The target was a zinc/iron-chelating domain-containing protein from Thermoprotei. Its site lay near the C-terminus, where a strand, the adjoining loops and nearby helices faced an 88-residue minibinder.

Target sequence: MYVKPLCPKNCFKCCLNTEMILAPSDIAKLEALGFSKDEFTYFDGFFWRLRNINGKCVFLNDKGKCTIYRYRPLGCRAYPVIYVEGLGFTFDEECPAINTLTTKDLAIGKELIKKILSEYGIKL

Starting binder: GRRRLRELRREAERIYRELREFKEVLKQQPPEEHEEAGVLIAQMINAAFSFLRGEDVNVRVGEDRLDLTEDPARGLRRLRELLEKVKQ

All structures and effects on binding described here were computed, not measured.

In the binder's first helix, K23, L26 and K27 gathered around target L87, and K23 formed a salt bridge with target E93. In the second helix, E35 paired with target K110, V39 and A42 rested against target F91, and N46 hydrogen-bonded to the backbone of target E93 and C95. Binder Q43 and V59 met target N99. Each variant was built on the template, meaning the best design so far.

With K27→Q in the first helix and R60→K on the binder's strand, engagement with the target was predicted to be impaired. K27 had leaned on target G86 and L87, while R60 only grazed target N99. The variant could not be placed reliably, so its contacts offered no explanation, and the template stayed.

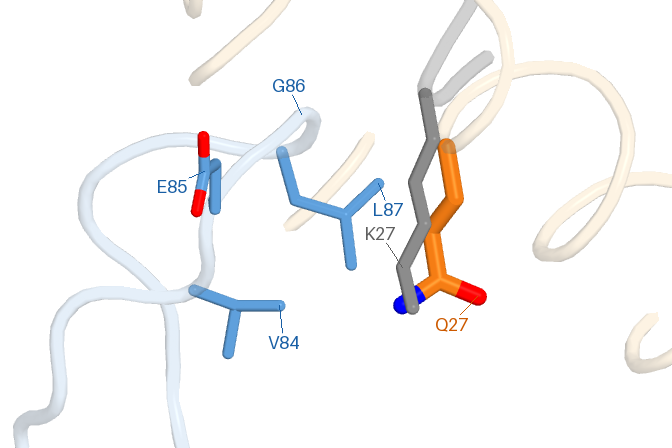
K27→Q near target G86 and L87, with the old side chain gray, the new one orange and target residues blue. Dashes in these pictures mark polar contacts in a single prediction; the text goes by what most predictions agree on, which may be fewer bonds.

The takeaway for A42→S with N46→D was that predicted binding deteriorated sharply, and both were dropped. The binding geometry was uncertain. Serine would bring a hydroxyl beside the ring of target F91, and aspartate cannot donate hydrogen bonds to the target backbone as asparagine can. Either could have contributed.

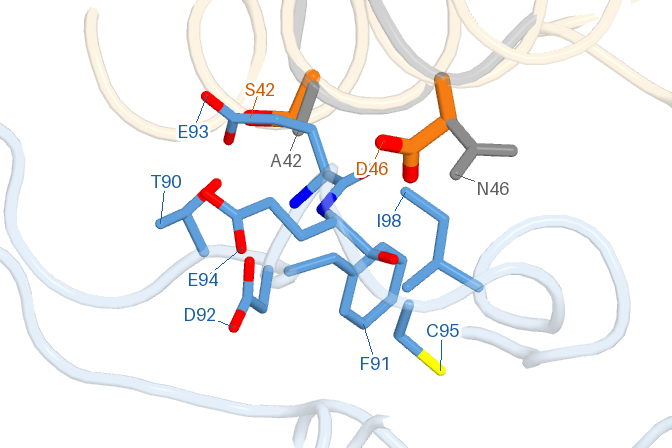
A42→S and N46→D, laid onto the earlier design's pose, near target F91, E93, C95 and I98.

Once K27→R and I45→V were introduced, the binder was expected to hold the target more loosely, so neither was kept. Valine may have shortened the reach that I45 had to target E93, or arginine may have fitted poorly by target L87. No dependable complex emerged to settle it.

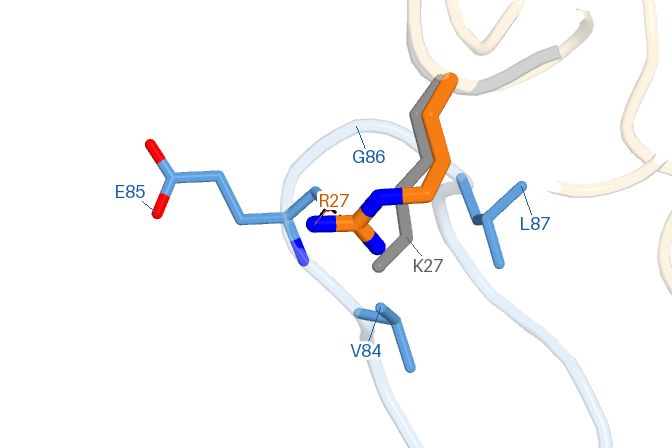
K27→R beside target V84 through L87.

A42→L and Q43→M, applied together, yielded a far looser binder in the model and were discarded. The variant's placement was unclear. Leucine might have crowded target F91, while methionine removed a polar amide next to target N99.

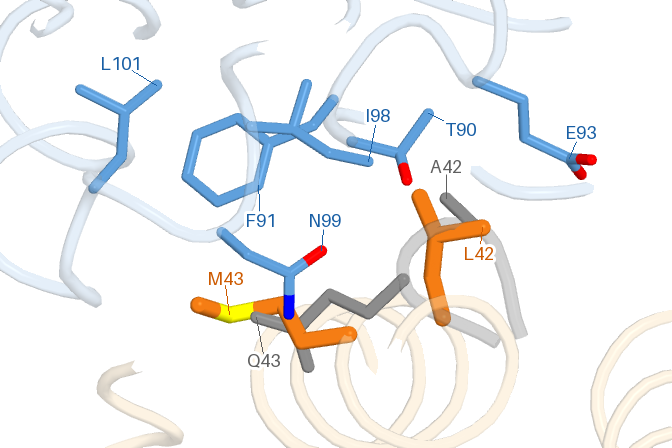
A42→L and Q43→M near target F91, I98 and N99.

When the binder took on K23→R and K27→R, its computed engagement was badly impaired, and the lysines stayed. Both had lain against target L87, with K23 also reaching target E93. The new contacts were unresolved, but charge was conserved, which suggested that side-chain shape mattered for at least one lysine.

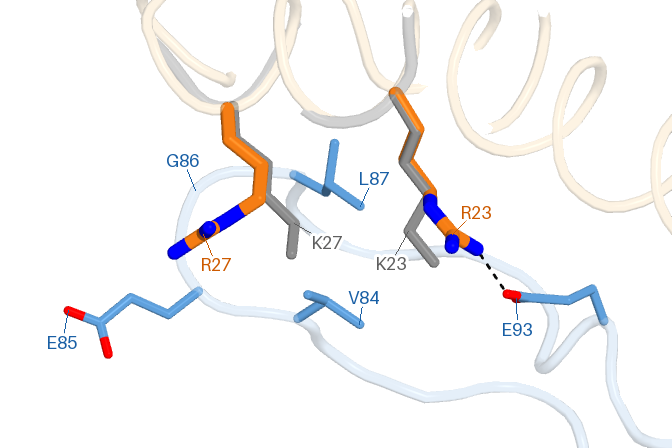
K23→R and K27→R near target G86, L87 and E93.

For F49→R, in the second helix, the finding was that predicted binding improved greatly. Phenylalanine had made no lasting contact, whereas arginine hydrogen-bonded to the backbone of target E93. A long, positive donor plausibly suited this acidic loop. Elsewhere, binder E35 left target F89 and, with V39, met target L106, while binder Q43 bonded to the backbone of target I98. This became the template.

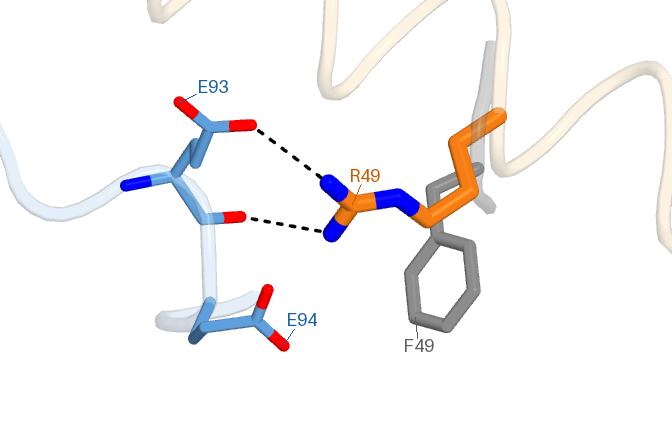
F49→R beside target E93 and E94.

With E35→K and R60→Y in place, the modelled binder held much more loosely and was set aside. K35 lost the salt bridge to target K110 and the contact with target L106, while Y60 retained the backbone hydrogen bond to target N99. Charge reversal opposite a lysine seemed the likelier cause, though it was not tested alone.

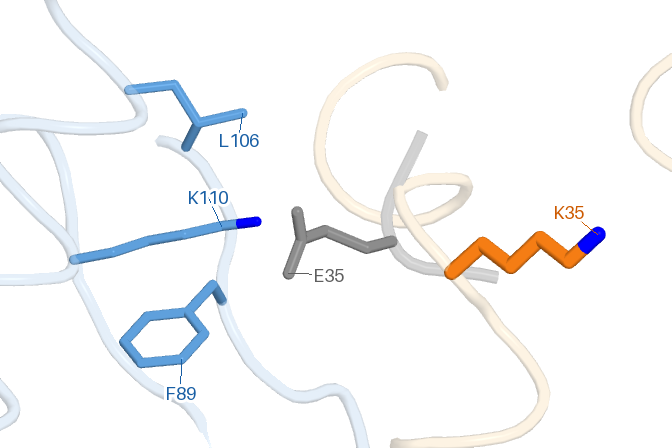
E35→K near target F89, L106 and K110.

N46→D by itself produced a far weaker predicted binder, which was not kept. N46 had touched target I98 and bonded to the backbone of target E93 and C95. The variant had no trustworthy placement, but losing a donor and adding negative charge beside an acidic loop was a plausible cause. This swap might also have sufficed to explain its earlier result with A42→S.

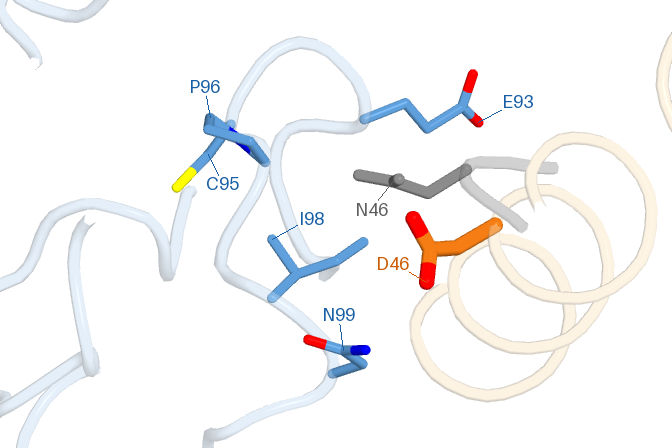
N46→D near target E93, C95, I98 and N99.

When the binder carried R60→K alone, predicted engagement was roughly preserved, and the template was unchanged. Both residues bonded to target N99 through their own backbone, which probably explained the tolerance. Binder H34 also gained a bond to the backbone of target L87. In hindsight this pointed to K27→Q in the first variant, although the template differed.

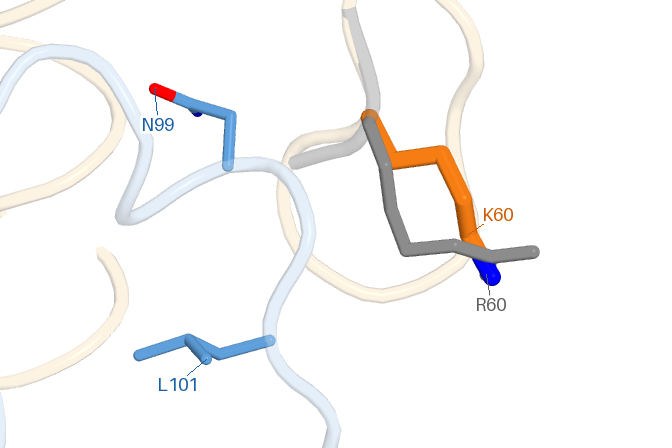
R60→K near target N99 and L101.

The result for A42→H was that computed binding deteriorated, so alanine stayed. Histidine traded the snug contact with target F91 for a hydrogen bond to its backbone and contacts with target L87 and E93. Binder E35 lost its packing against target K110. The larger ring may have disturbed the seating of the helix despite its added contacts.

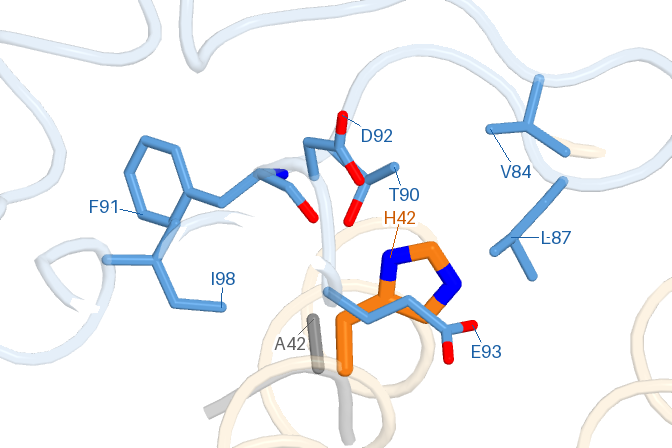
A42→H among target L87, F91 and E93.

After K27→D, the binder was predicted to grip more loosely, and lysine was retained. Aspartate still touched target G86 but no longer reached L87. Lysine's long hydrocarbon stem probably suited that leucine better than a short acid did.

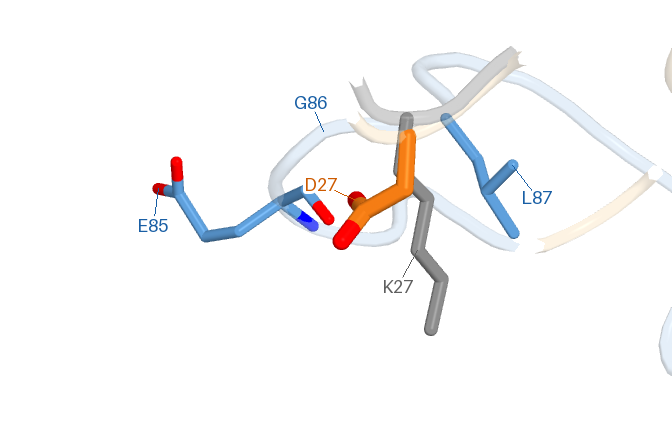
K27→D beside target E85, G86 and L87.

Q29→L, in a binder loop, gave a design about equal to the template in modelled binding and was not carried forward. Both side chains merely brushed target G86, so the position looked peripheral. Binder Q43 lost its packing against target I98 at no evident cost.

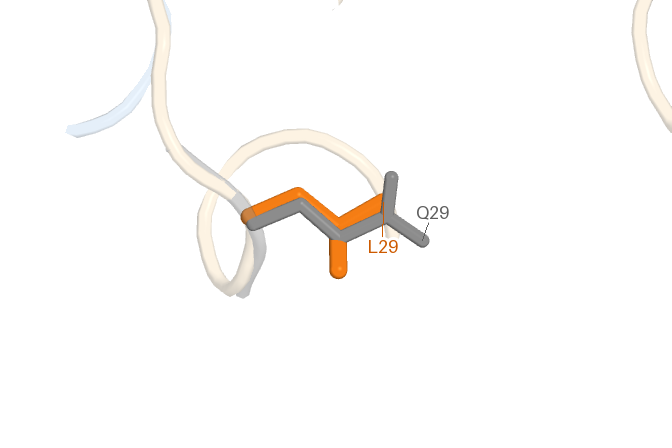
Q29→L, with no target residue close enough to draw.

With V59→S and R60→Q on the strand, engagement was expected to suffer, and the template stood. Serine added a hydrogen bond to target N99, and Q60 bonded to it backbone to backbone. However, binder Q43 lost its own backbone bond to N99 and its packing with target I98, and binder E35 left target L106. Those losses may have outweighed the local gain.

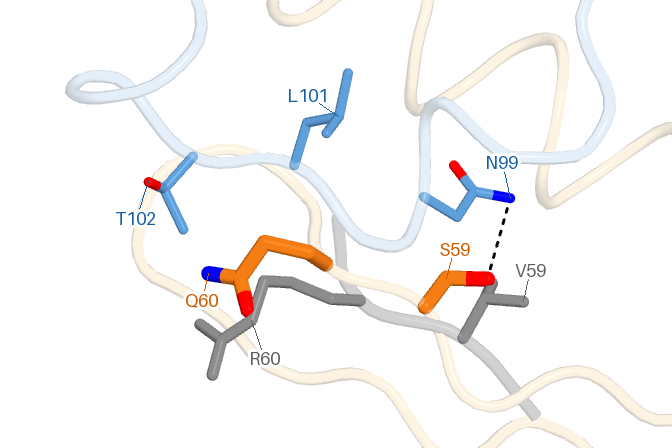
V59→S and R60→Q near target N99, L101 and T102.

The takeaway for R49→L was a decline in predicted binding, so arginine remained. Leucine only skimmed target E93 and E94, and its side chain could not hydrogen-bond. Packing also lapsed between binder E35 and target L106 and K110, and between binder Q43 and target F91. Like phenylalanine, leucine seemed ill matched to the acidic loop.

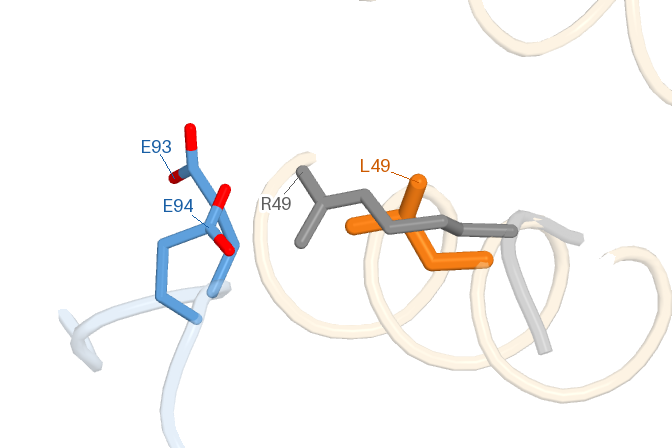
R49→L beside target E93 and E94.

Once A42→V and R49→N were made, the binder was computed to bind about as before, and the template was kept. Valine touched target F91 and E93, while asparagine made no stable contact. Binder E35 lost packing with target L106 and K110, and binder G38 lost its backbone bond to target T90. Valine may have compensated, or a polar residue at 49 may have sufficed. The contacts did not settle this.

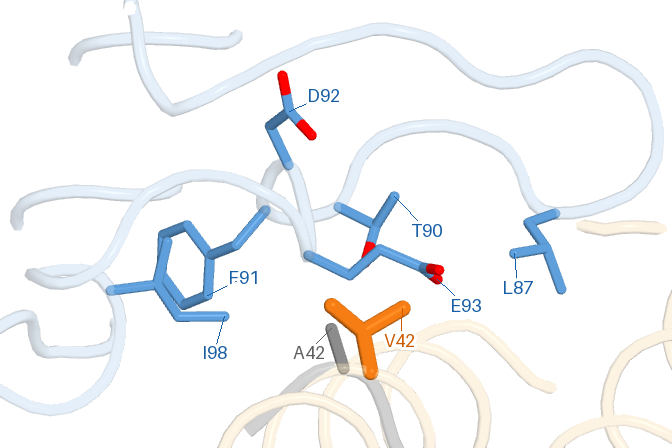
A42→V near target T90, F91 and E93.

H34→F and E35→M, applied to the template, yielded a much looser predicted binder and were dropped. H34 had no persistent contact in this template, whereas E35 touched target L106 and paired with target K110. The new arrangement was uncertain. Loss of the salt bridge would fit the earlier E35→K variant, but phenylalanine could also have contributed.

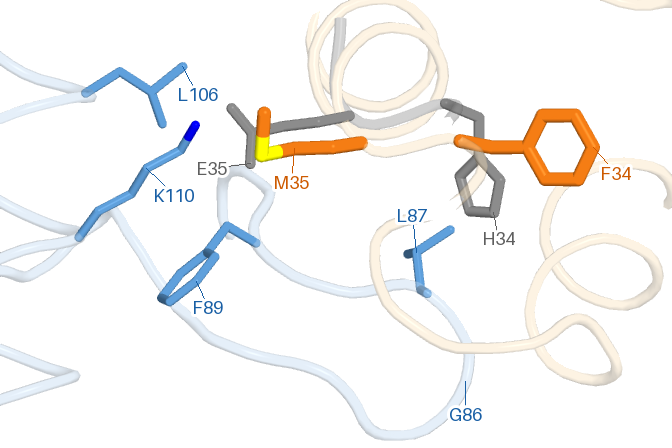
H34→F and E35→M near target L87, L106 and K110.

When the binder took on H34→I and S50→A, its predicted engagement was enhanced, and both entered the template. Isoleucine settled against target L87, giving that leucine a nonpolar partner, while position 50 made no regular contact before or after. The new packing was the apparent explanation, though alanine might also have steadied the helix.

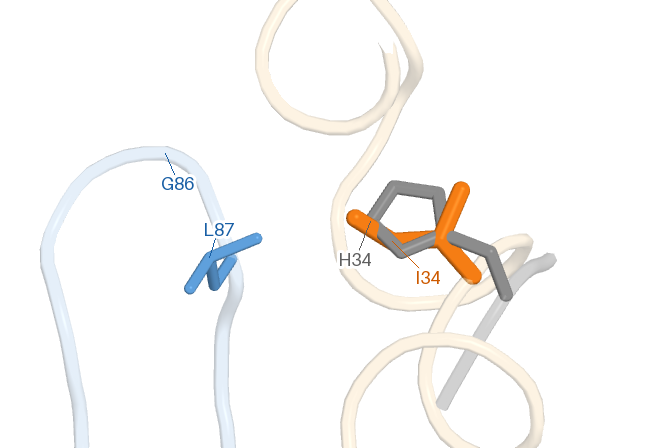
H34→I beside target G86 and L87.

For V25→I with K85→R, the upshot was that modelled binding held steady, and neither was kept. These conservative swaps, in the binder's first and third helices, had no sustained contact with the target in either form.

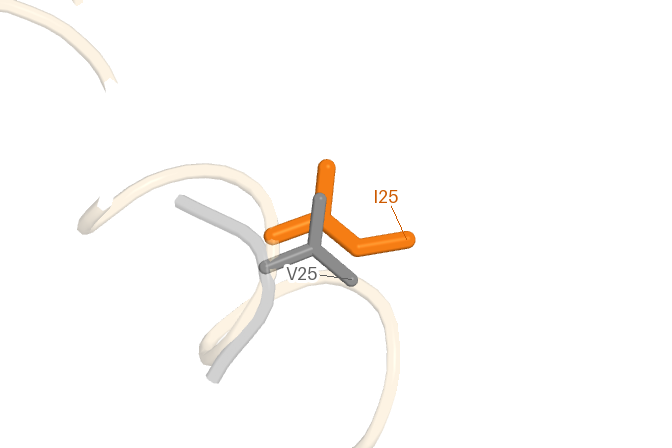
V25→I, with no target residue near enough to show.

Once L8→G and F22→Y were placed in the first helix, the binder was predicted to hold the target more tightly, and this became the template. Neither position consistently touched the target before or after, and binder G38 lost its backbone bond to target T90. The contacts did not explain the gain, and neither swap was tested alone.

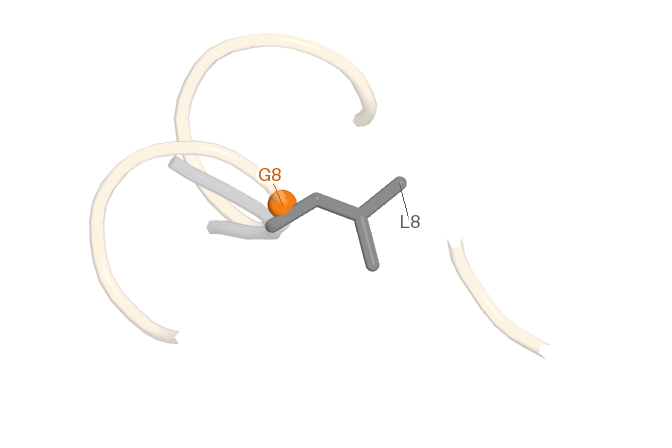
L8→G, with no target residue close enough to appear.

That last template was the best design overall, with far better predicted binding than the start. It carried L8→G, F22→Y, H34→I, F49→R and S50→A, and its interface was modelled with confidence.

Final binder: GRRRLREGRREAERIYRELREYKEVLKQQPPEEIEEAGVLIAQMINAARAFLRGEDVNVRVGEDRLDLTEDPARGLRRLRELLEKVKQ

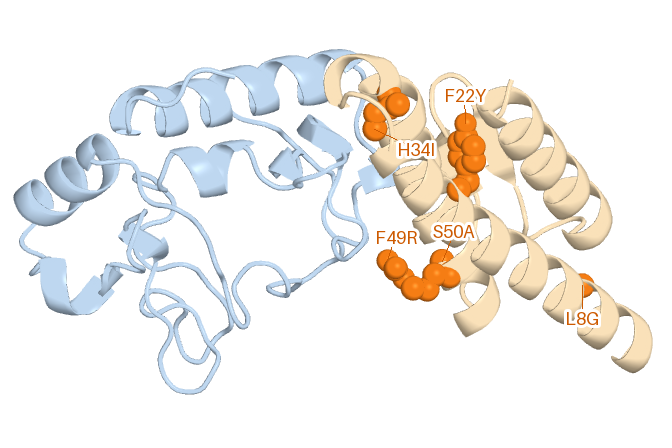
The final complex, with the target pale blue, the binder pale orange and side chains that differ from the start as orange spheres.

Taken together, the predictions favored a binder whose second helix offered nonpolar contact to the target's strand and hydrogen-bond donors to its acidic loop. Around target L87, they favored lysines at binder positions 23 and 27, with K23 also pairing with target E93, and isoleucine at 34, though that arrived with a second swap. Against target F91, they favored binder V39 and a compact residue at 42, either alanine or possibly valine. Binder E35 supplied an acid opposite target K110, and both variants that replaced it fared far worse.

Along target E93 to N99, the clearest single-swap evidence supported asparagine at binder position 46 and arginine at 49, although asparagine at 49 was tolerated alongside A42→V. Binder Q43, I45 and V59 completed that surface, and position 60 bonded through its backbone and accepted lysine. The predictions disfavored aspartate at binder positions 27 and 46, bulky residues at 42 and hydrophobic residues at 49. On the weaker evidence of paired swaps, they also disfavored losing the acid at 35 or replacing the lysines at 23 and 27 with arginine.